User: The target is Stress-response A/B barrel domain-containing protein, from Pseudomonadota.

Target sequence: MSSQIRHIVMWRLRWETPAERAAARLKVKTLFEGLKGRIDGLTHIEVGLDVSDVDYACDVVLLSEFTDSAALQAYATHPEHLRVREELGDMRIGRFQVDYPIQETGT

Starting minibinder: SRARRRRRRARILRLLPAWYERNPGLAPGATSAARRRLSIDELLERFLEATGIDPSSPDAETARHFIEFPD

Predicted complex (target, then binder):
């Protein structure tokens, strides 16, 4: 059986000025957090914005949790998620990811 | 133009999920040995071949992006 999955993705975003950086980061946060309650099996979603400003930092982190690996697989092609991807276009230019189990599903 | 880029994104995001449905072992989050052995370039090559998209086209660039950034 599958465990609950925590899906963590860090992105670098396309921007040139500090104002563009702030707008890009907020756009990612707004669009992904707007998925709350719209995708079966997505039990937690938040986007964090970097405050370190070091040159090796990513711009944002997606922290999401799914009831099991099947829910995570379904998320990849979910129409609401695809609408977010379409809206973001080619804004993301770097990616790092970790998926890991956090607890057994109880029900 | 913005309109052309938007239409291109919409087209790719229609074709790519359908291709993953036919090839679930290659989809994001799949744990198959085939998925683990393929680079982004190799996944793209298979997708372009399956869809008939010209590898030098802007559609291929868009497809590469959405394969590389599956979220």
């Amino acid at each position: 059986m599958s465990s609950q999955i925590r899906h963590i993705v860090m992105w670098r975003l396309r921007w040139e000025t500090p104002a563009e950086r702030a707008a890009a980061r907020l756009k990612v946060k707004t669009l992904f957090e707007g998925l709350k309650g719209r995708i079966d099996g997505l039990t937690h979603i938040e986007v964090g914005l970097d405050v370190s400003d070091v040159d090796y930092a990513c711009d944002v982190v997606l922290l999401s949790e799914f009831t099991d690996s099947a829910a995570l697989q379904a998320y990849a092609t979910h129409p609401e998620h695809l609408r977010v991807r379409e809206e973001l276009g080619d804004m993301r230019i770097g990616r790092f990811q970790v998926d890991y189990p956090i607890q057994e599903t109880g029900t | 133009s913005r309109a052309r880029r938007r239409r291109r994104r919409a087209r790719i995001l229609r074709l790519l999920p359908a291709w993953y449905e036919r090839n679930p072992g290659l989809a994001p989050g799949a744990t198959s040995a085939a998925r683990r052995r393929l680079s982004i370039d190799e996944l793209l090559e298979r997708f372009l071949e399956a869809t008939g998209i010209d590898p030098s086209s802007p559609d291929a660039e868009t497809a590469r992006h959405f394969i590389e950034f599956p979220d």

Expert: All structures and binding outcomes here are predicted, not measured.

User: The binder's loop residue Gly29 has no stable target contact. Would Gly29Phe be a step backward?

Expert: No, a predicted step forward, making this the current lead. The ring packs against the target's His7, Leu72, Tyr75 and Ala76, probably covering a partly hydrophobic patch that glycine leaves bare. Hydrogen bonds at the binder's tail also rearrange.

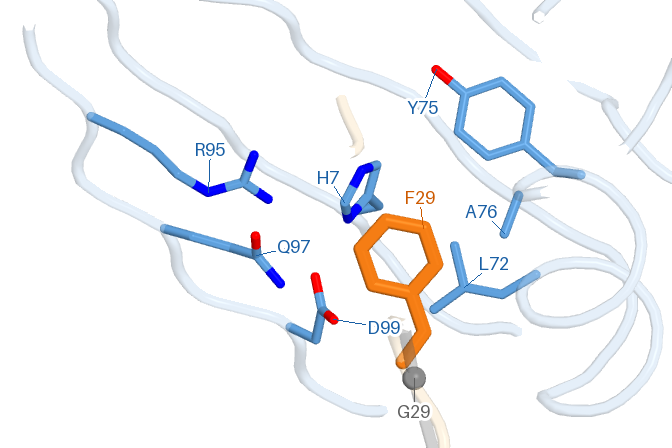
Gly29Phe near target His7, Leu72 and Tyr75, with the old residue gray, the new orange and the target blue. Here and below, any dashes link polar atoms that lie close in one sampled model; the description keeps to bonds found in a majority of the models.

User: Binder His65, in helix 4, hydrogen-bonds to the target's Gly89 backbone and touches its Asp90. Is His65Arg worth pursuing?

Expert: Not alone: predicted binding is far worse. No reliable bound arrangement emerges, so contacts cannot explain why.

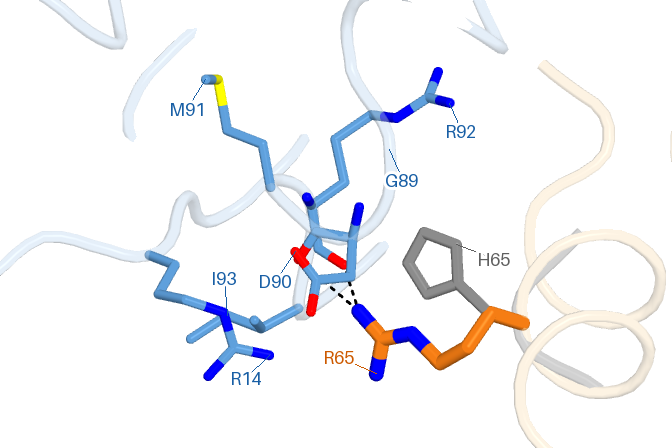
His65Arg near target Arg14, Gly89 and Asp90.

User: Predict how Arg9Ile, Phe29Ser and Phe69Gln affect complex formation. In the binder, Arg9 of helix 1 hydrogen-bonds to the target's Glu86 backbone, Phe29 covers its patch, and loop residue Phe69 lies against target Trp11 and Arg92 through Arg95.

Expert: Complex formation is predicted to be strongly disfavoured, with no dependable placement. Replacing two rings with polar groups plausibly costs packing, though no change is isolated.

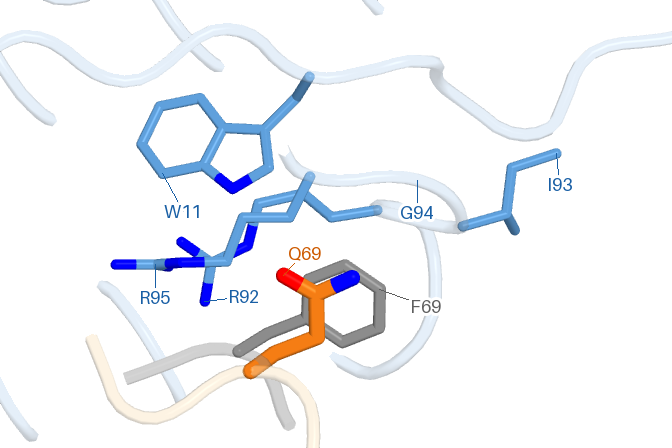
Phe69Gln near target Trp11 and Arg92 through Arg95.

User: What happens to affinity with His65Gln, replacing the histidine beside target Gly89 and Asp90?

Expert: Predicted affinity falls. Glutamine still touches target Asp90 but hydrogen-bonds to the backbone of Arg92 instead of Gly89, perhaps a poor trade in this setting.

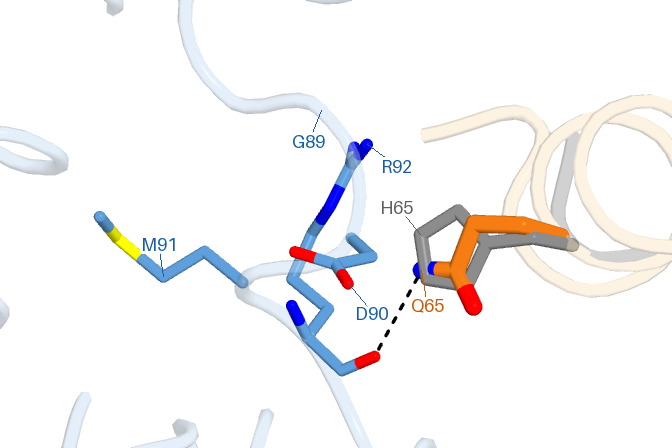
His65Gln near target Gly89, Asp90 and Arg92.

User: Binder Tyr20, in helix 1, grazes target Thr77, Phe29 covers the target's Leu72 patch, and Pro70 in the tail rests on target Arg95. With Tyr20Phe, Phe29Ser and Pro70Ala, which way would binding move?

Expert: Sharply downward, by prediction, leaving no trustworthy complex. Losing the Phe29 ring is a likely contributor, given its earlier benefit.

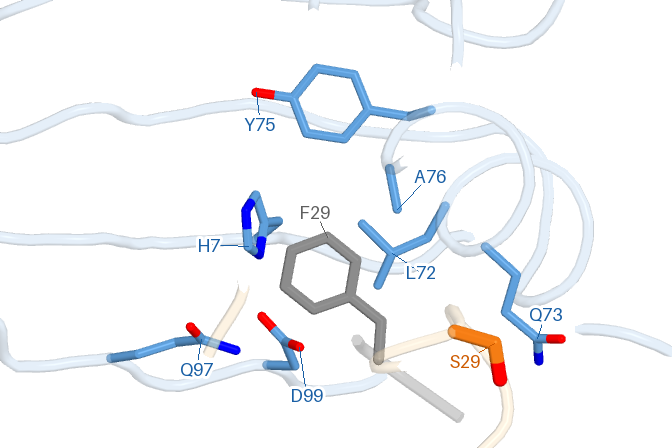
Phe29Ser overlaid on the earlier design's pose, near target Leu72 and Tyr75.

User: Would Arg9Tyr, Pro17Ala and His65Arg be a step backward? Binder Arg9 meets target Glu86 and Gly89, Pro17 in helix 1 meets target Thr77 and Leu82, and His65 meets target Gly89 and Asp90.

Expert: No, predicted binding improves, and all three enter the current lead. Tyr9 lies against target Glu86 and Gly89, while Ala17 keeps target Thr77. Arg65 hydrogen-bonds to the target's Arg92 backbone, despite the like charge of its Arg14 nearby. Binder Arg6 gains a salt bridge to target Glu87, and binder Arg6 and Ala10 both gain packing against target Glu86.

Helix 1 may sit better against this acidic stretch. Since His65Arg alone fares badly, its effect apparently depends on the accompanying changes.

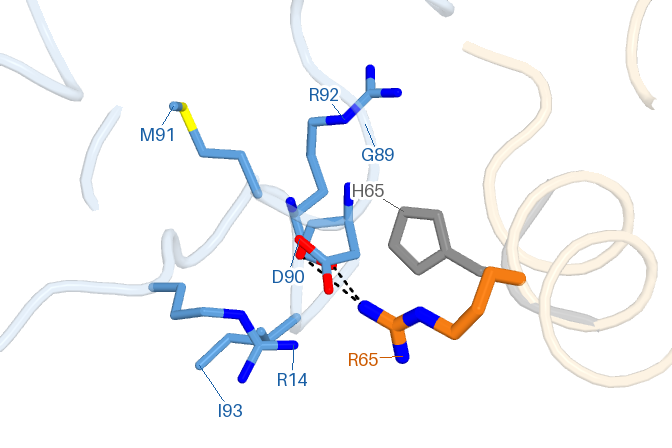
His65Arg near target Arg14, Asp90 and Arg92.

User: Binder Arg6 pairs with target Glu86 and Glu87, Tyr9 touches target Glu86 and Gly89, and Glu68 in helix 4 brushes target Arg95. Is a variant with Arg6Lys, Tyr9Arg and Glu68Asp worth pursuing?

Expert: No, it is predicted to bind far worse, and its placement is uncertain. Lysine keeps the charge but may bridge two glutamates less well than arginine's broad tip; losing tyrosine could also matter.

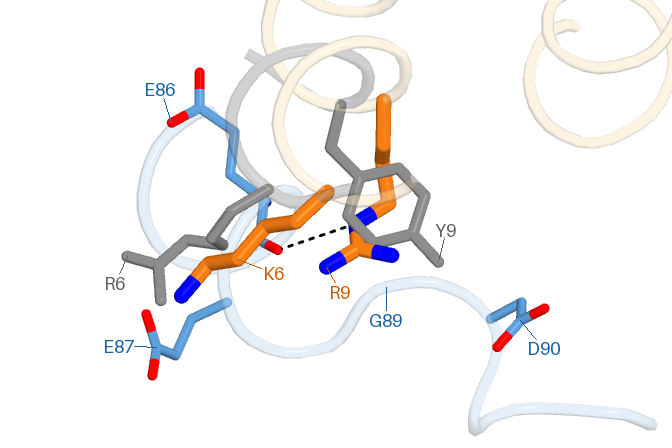
Tyr9Arg and Arg6Lys near target Glu86, Glu87 and Gly89.

User: Predict complex formation with Tyr9Arg, Ala17Leu and Arg65Phe. On the target, the tyrosine touches Glu86 and Gly89, the alanine Thr77, and the arginine the Arg92 backbone.

Expert: It is predicted to be heavily disfavoured. Arg9 touches only target Gly89, Leu17 adds target Leu82, and Phe65 rests on target Gly89 and Asp90. The recently gained contacts of binder Arg6 and Ala10 disappear, suggesting that helix 1 sits less well.

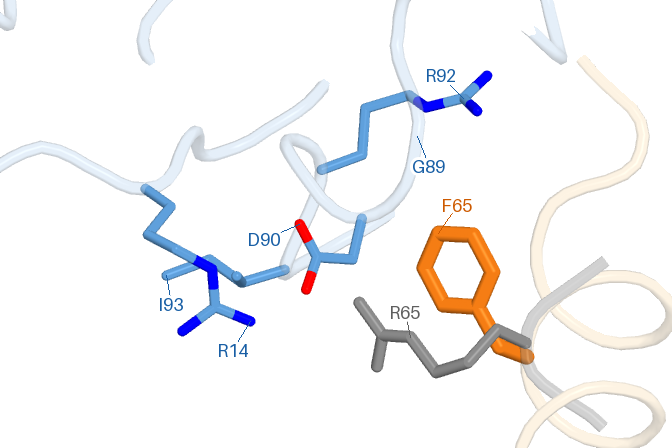
Arg65Phe near target Arg14, Gly89 and Asp90.

User: What happens to affinity with Ala17Arg alone, where alanine touches target Thr77?

Expert: Computed affinity falls. Arginine reaches target Leu82 as well as Thr77, but a long, charged side chain may be awkward beside that leucine. An added contact need not help.

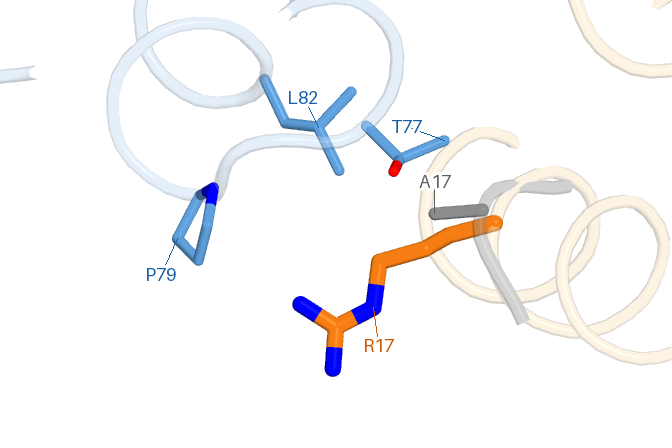
Ala17Arg near target Thr77, Pro79 and Leu82.

User: Binder Leu13, in helix 1, lies on target Arg85 and Glu86, loop residue Pro28 on target Ala76, and Phe69 along target Arg92 through Arg95. Where would Leu13Phe, Pro28Leu and Phe69Leu move binding?

Expert: Far downward, the prediction says, with no settled binding position. All three stay nonpolar, so shape probably matters, though their effects cannot be separated.

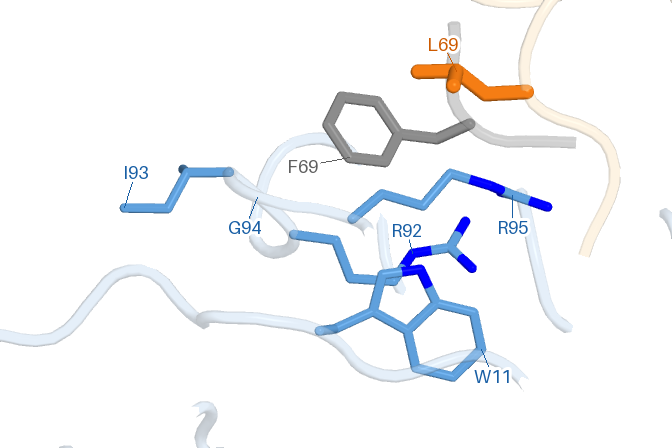
Phe69Leu near target Trp11, Ile93 and Gly94.

User: Would Tyr9Ile, Phe29Gly and Arg65Ile be a step backward? The old residues meet the target at Glu86 and Gly89, the Leu72 patch, and the Arg92 backbone, respectively.

Expert: Yes, modelled binding worsens greatly, and no convincing complex forms. Glycine undoes the earlier packing gain, and isoleucine side chains cannot hydrogen-bond; either could contribute.

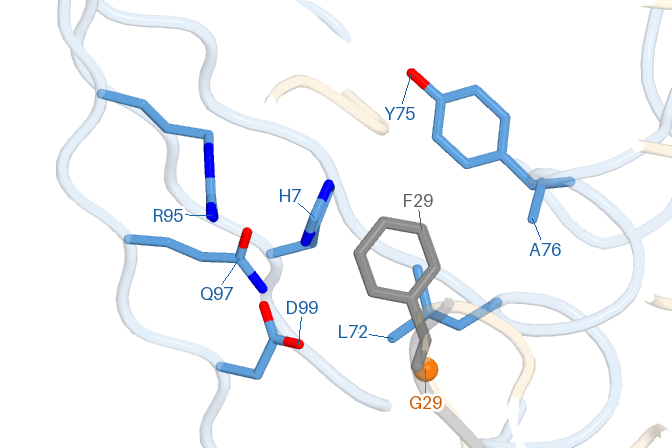
Phe29Gly near target His7, Leu72 and Tyr75.

User: Binder Leu13 contacts target Arg85 and Glu86, loop residue Ala30 skims target Gln73, and Pro70 meets target Arg95. Is combining Leu13Arg, Ala30Pro and Pro70Gly worth pursuing?

Expert: No, expected binding is much weaker, with no reliable structure. Possible causes include positive charge beside target Arg85, a constrained loop and a floppier tail.

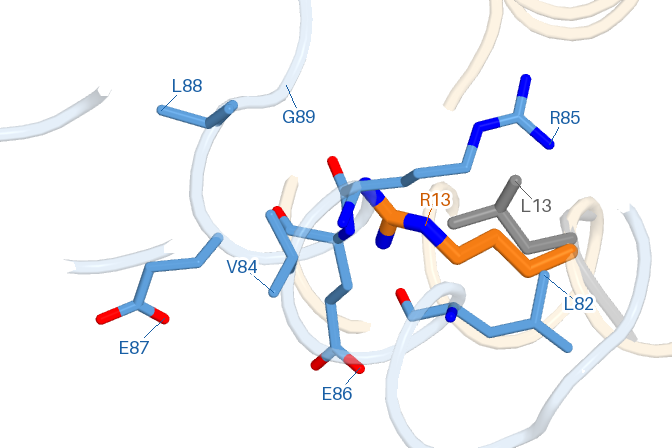
Leu13Arg overlaid on the earlier design's pose, near target Arg85 and Glu86.

User: Predict complex formation with Ala17Ser, Phe66Glu and Asp71Thr. Binder Ala17 touches target Thr77, and Phe66 in helix 4 lies against target Arg85 and Gly89. The binder's terminal Asp71 forms salt bridges with target Arg85 and Arg92 and hydrogen-bonds to target His7, Tyr75 and His81.

Expert: It is predicted to be strongly disfavoured, with the binder's position unresolved. Removing the aspartate's charge and the phenylalanine's ring plausibly dismantles the network around target Arg85.

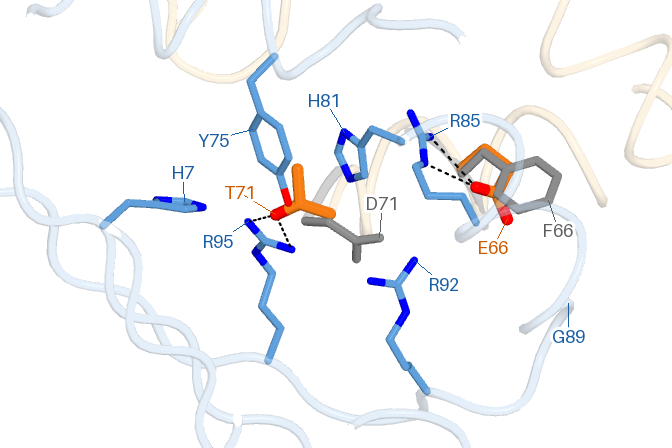
Asp71Thr and Phe66Glu near target His81, Arg85 and Arg92.

User: What happens to affinity with Ala27Gly, Ala30Ser and Glu68Arg? Both loop alanines graze target Gln73, and the glutamate grazes target Arg95.

Expert: Predicted affinity rises, and this variant becomes the current lead. Binder Gly27 and Ser30 make no lasting contact, and Arg68 only brushes target Arg95. Binder Arg65 gains packing against target Asp90, while Tyr9 loses target Glu86. These shifts do not clearly explain the gain.

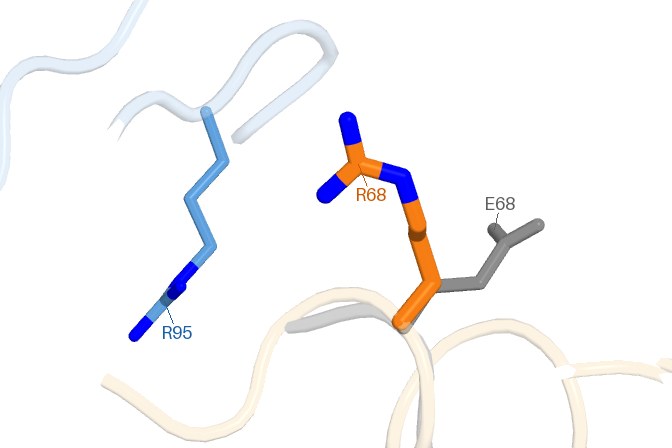
Glu68Arg near target Arg95.

User: Binder Arg65 contacts target Asp90 and Arg92, while Arg68 skims target Arg95 and Pro70 leans on it. If the current lead acquires Arg65Gln, Arg68Glu and Pro70Ala, where does binding go?

Expert: Steeply downward in the prediction, without a credible bound arrangement. Losing proline's rigidity may loosen the tail, but either arginine could matter too.

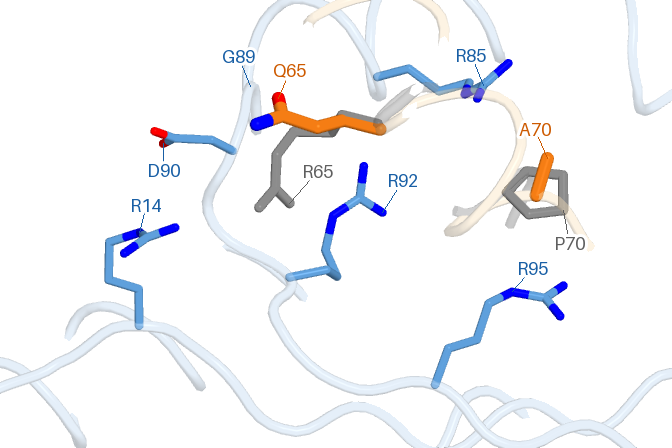
Arg65Gln and Pro70Ala overlaid on the earlier design's pose, near target Asp90, Arg92 and Arg95.

User: Would Ala17Glu, at the contact with target Thr77, be a step backward?

Expert: Yes, predicted binding worsens greatly. Glutamate still touches target Thr77, but binder Glu21 loses its packing there. As with arginine, a long, charged side chain seems unwelcome, and repulsion from Glu21 may add to the cost.

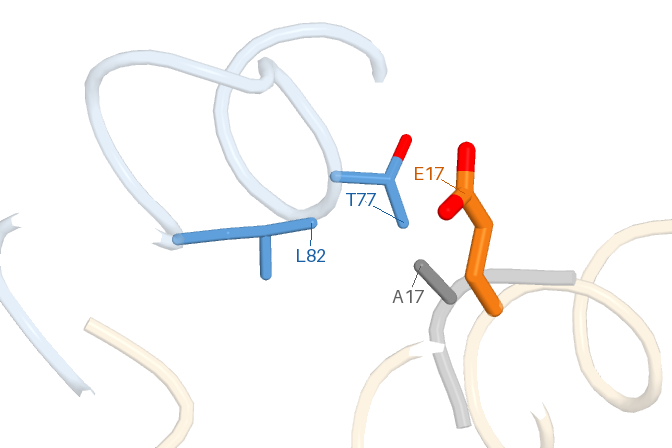
Ala17Glu near target Thr77 and Leu82.

User: Which design is best overall, and what does this target want?

Expert: The current lead, carrying Arg9Tyr, Pro17Ala, Ala27Gly, Gly29Phe, Ala30Ser, His65Arg and Glu68Arg, is predicted to bind far better than the start.

Final sequence: SRARRRRRYARILRLLAAWYERNPGLGPFSTSAARRRLSIDELLERFLEATGIDPSSPDAETARRFIRFPD

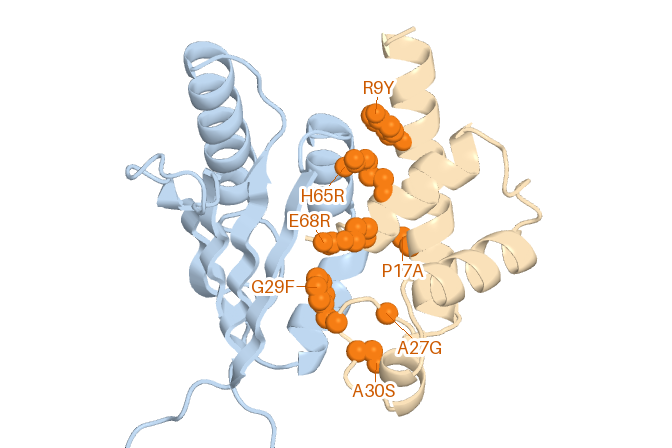
The final complex, with the target pale blue, the binder pale orange and side chains that differ from the start as orange spheres.

The predictions most directly favour phenylalanine at binder position 29, against the target's Leu72 and Tyr75 patch, and small alanine over long, charged residues at binder position 17.

Evidence elsewhere comes largely from combined changes. In the binder's helix 1, it favours Arg6 facing the target's Glu86 and Glu87, with Tyr9 and Leu13 supplying packing. At the binder's other end, it favours aromatic Phe66 and Phe69, rigid Pro70, and acidic Asp71 paired with target Arg85 and Arg92. Binder Arg65 is favoured only alongside other changes.

The predictions argue against stripping out the interface rings, putting charged bulk beside target Thr77, or assuming that chemically similar residues are interchangeable.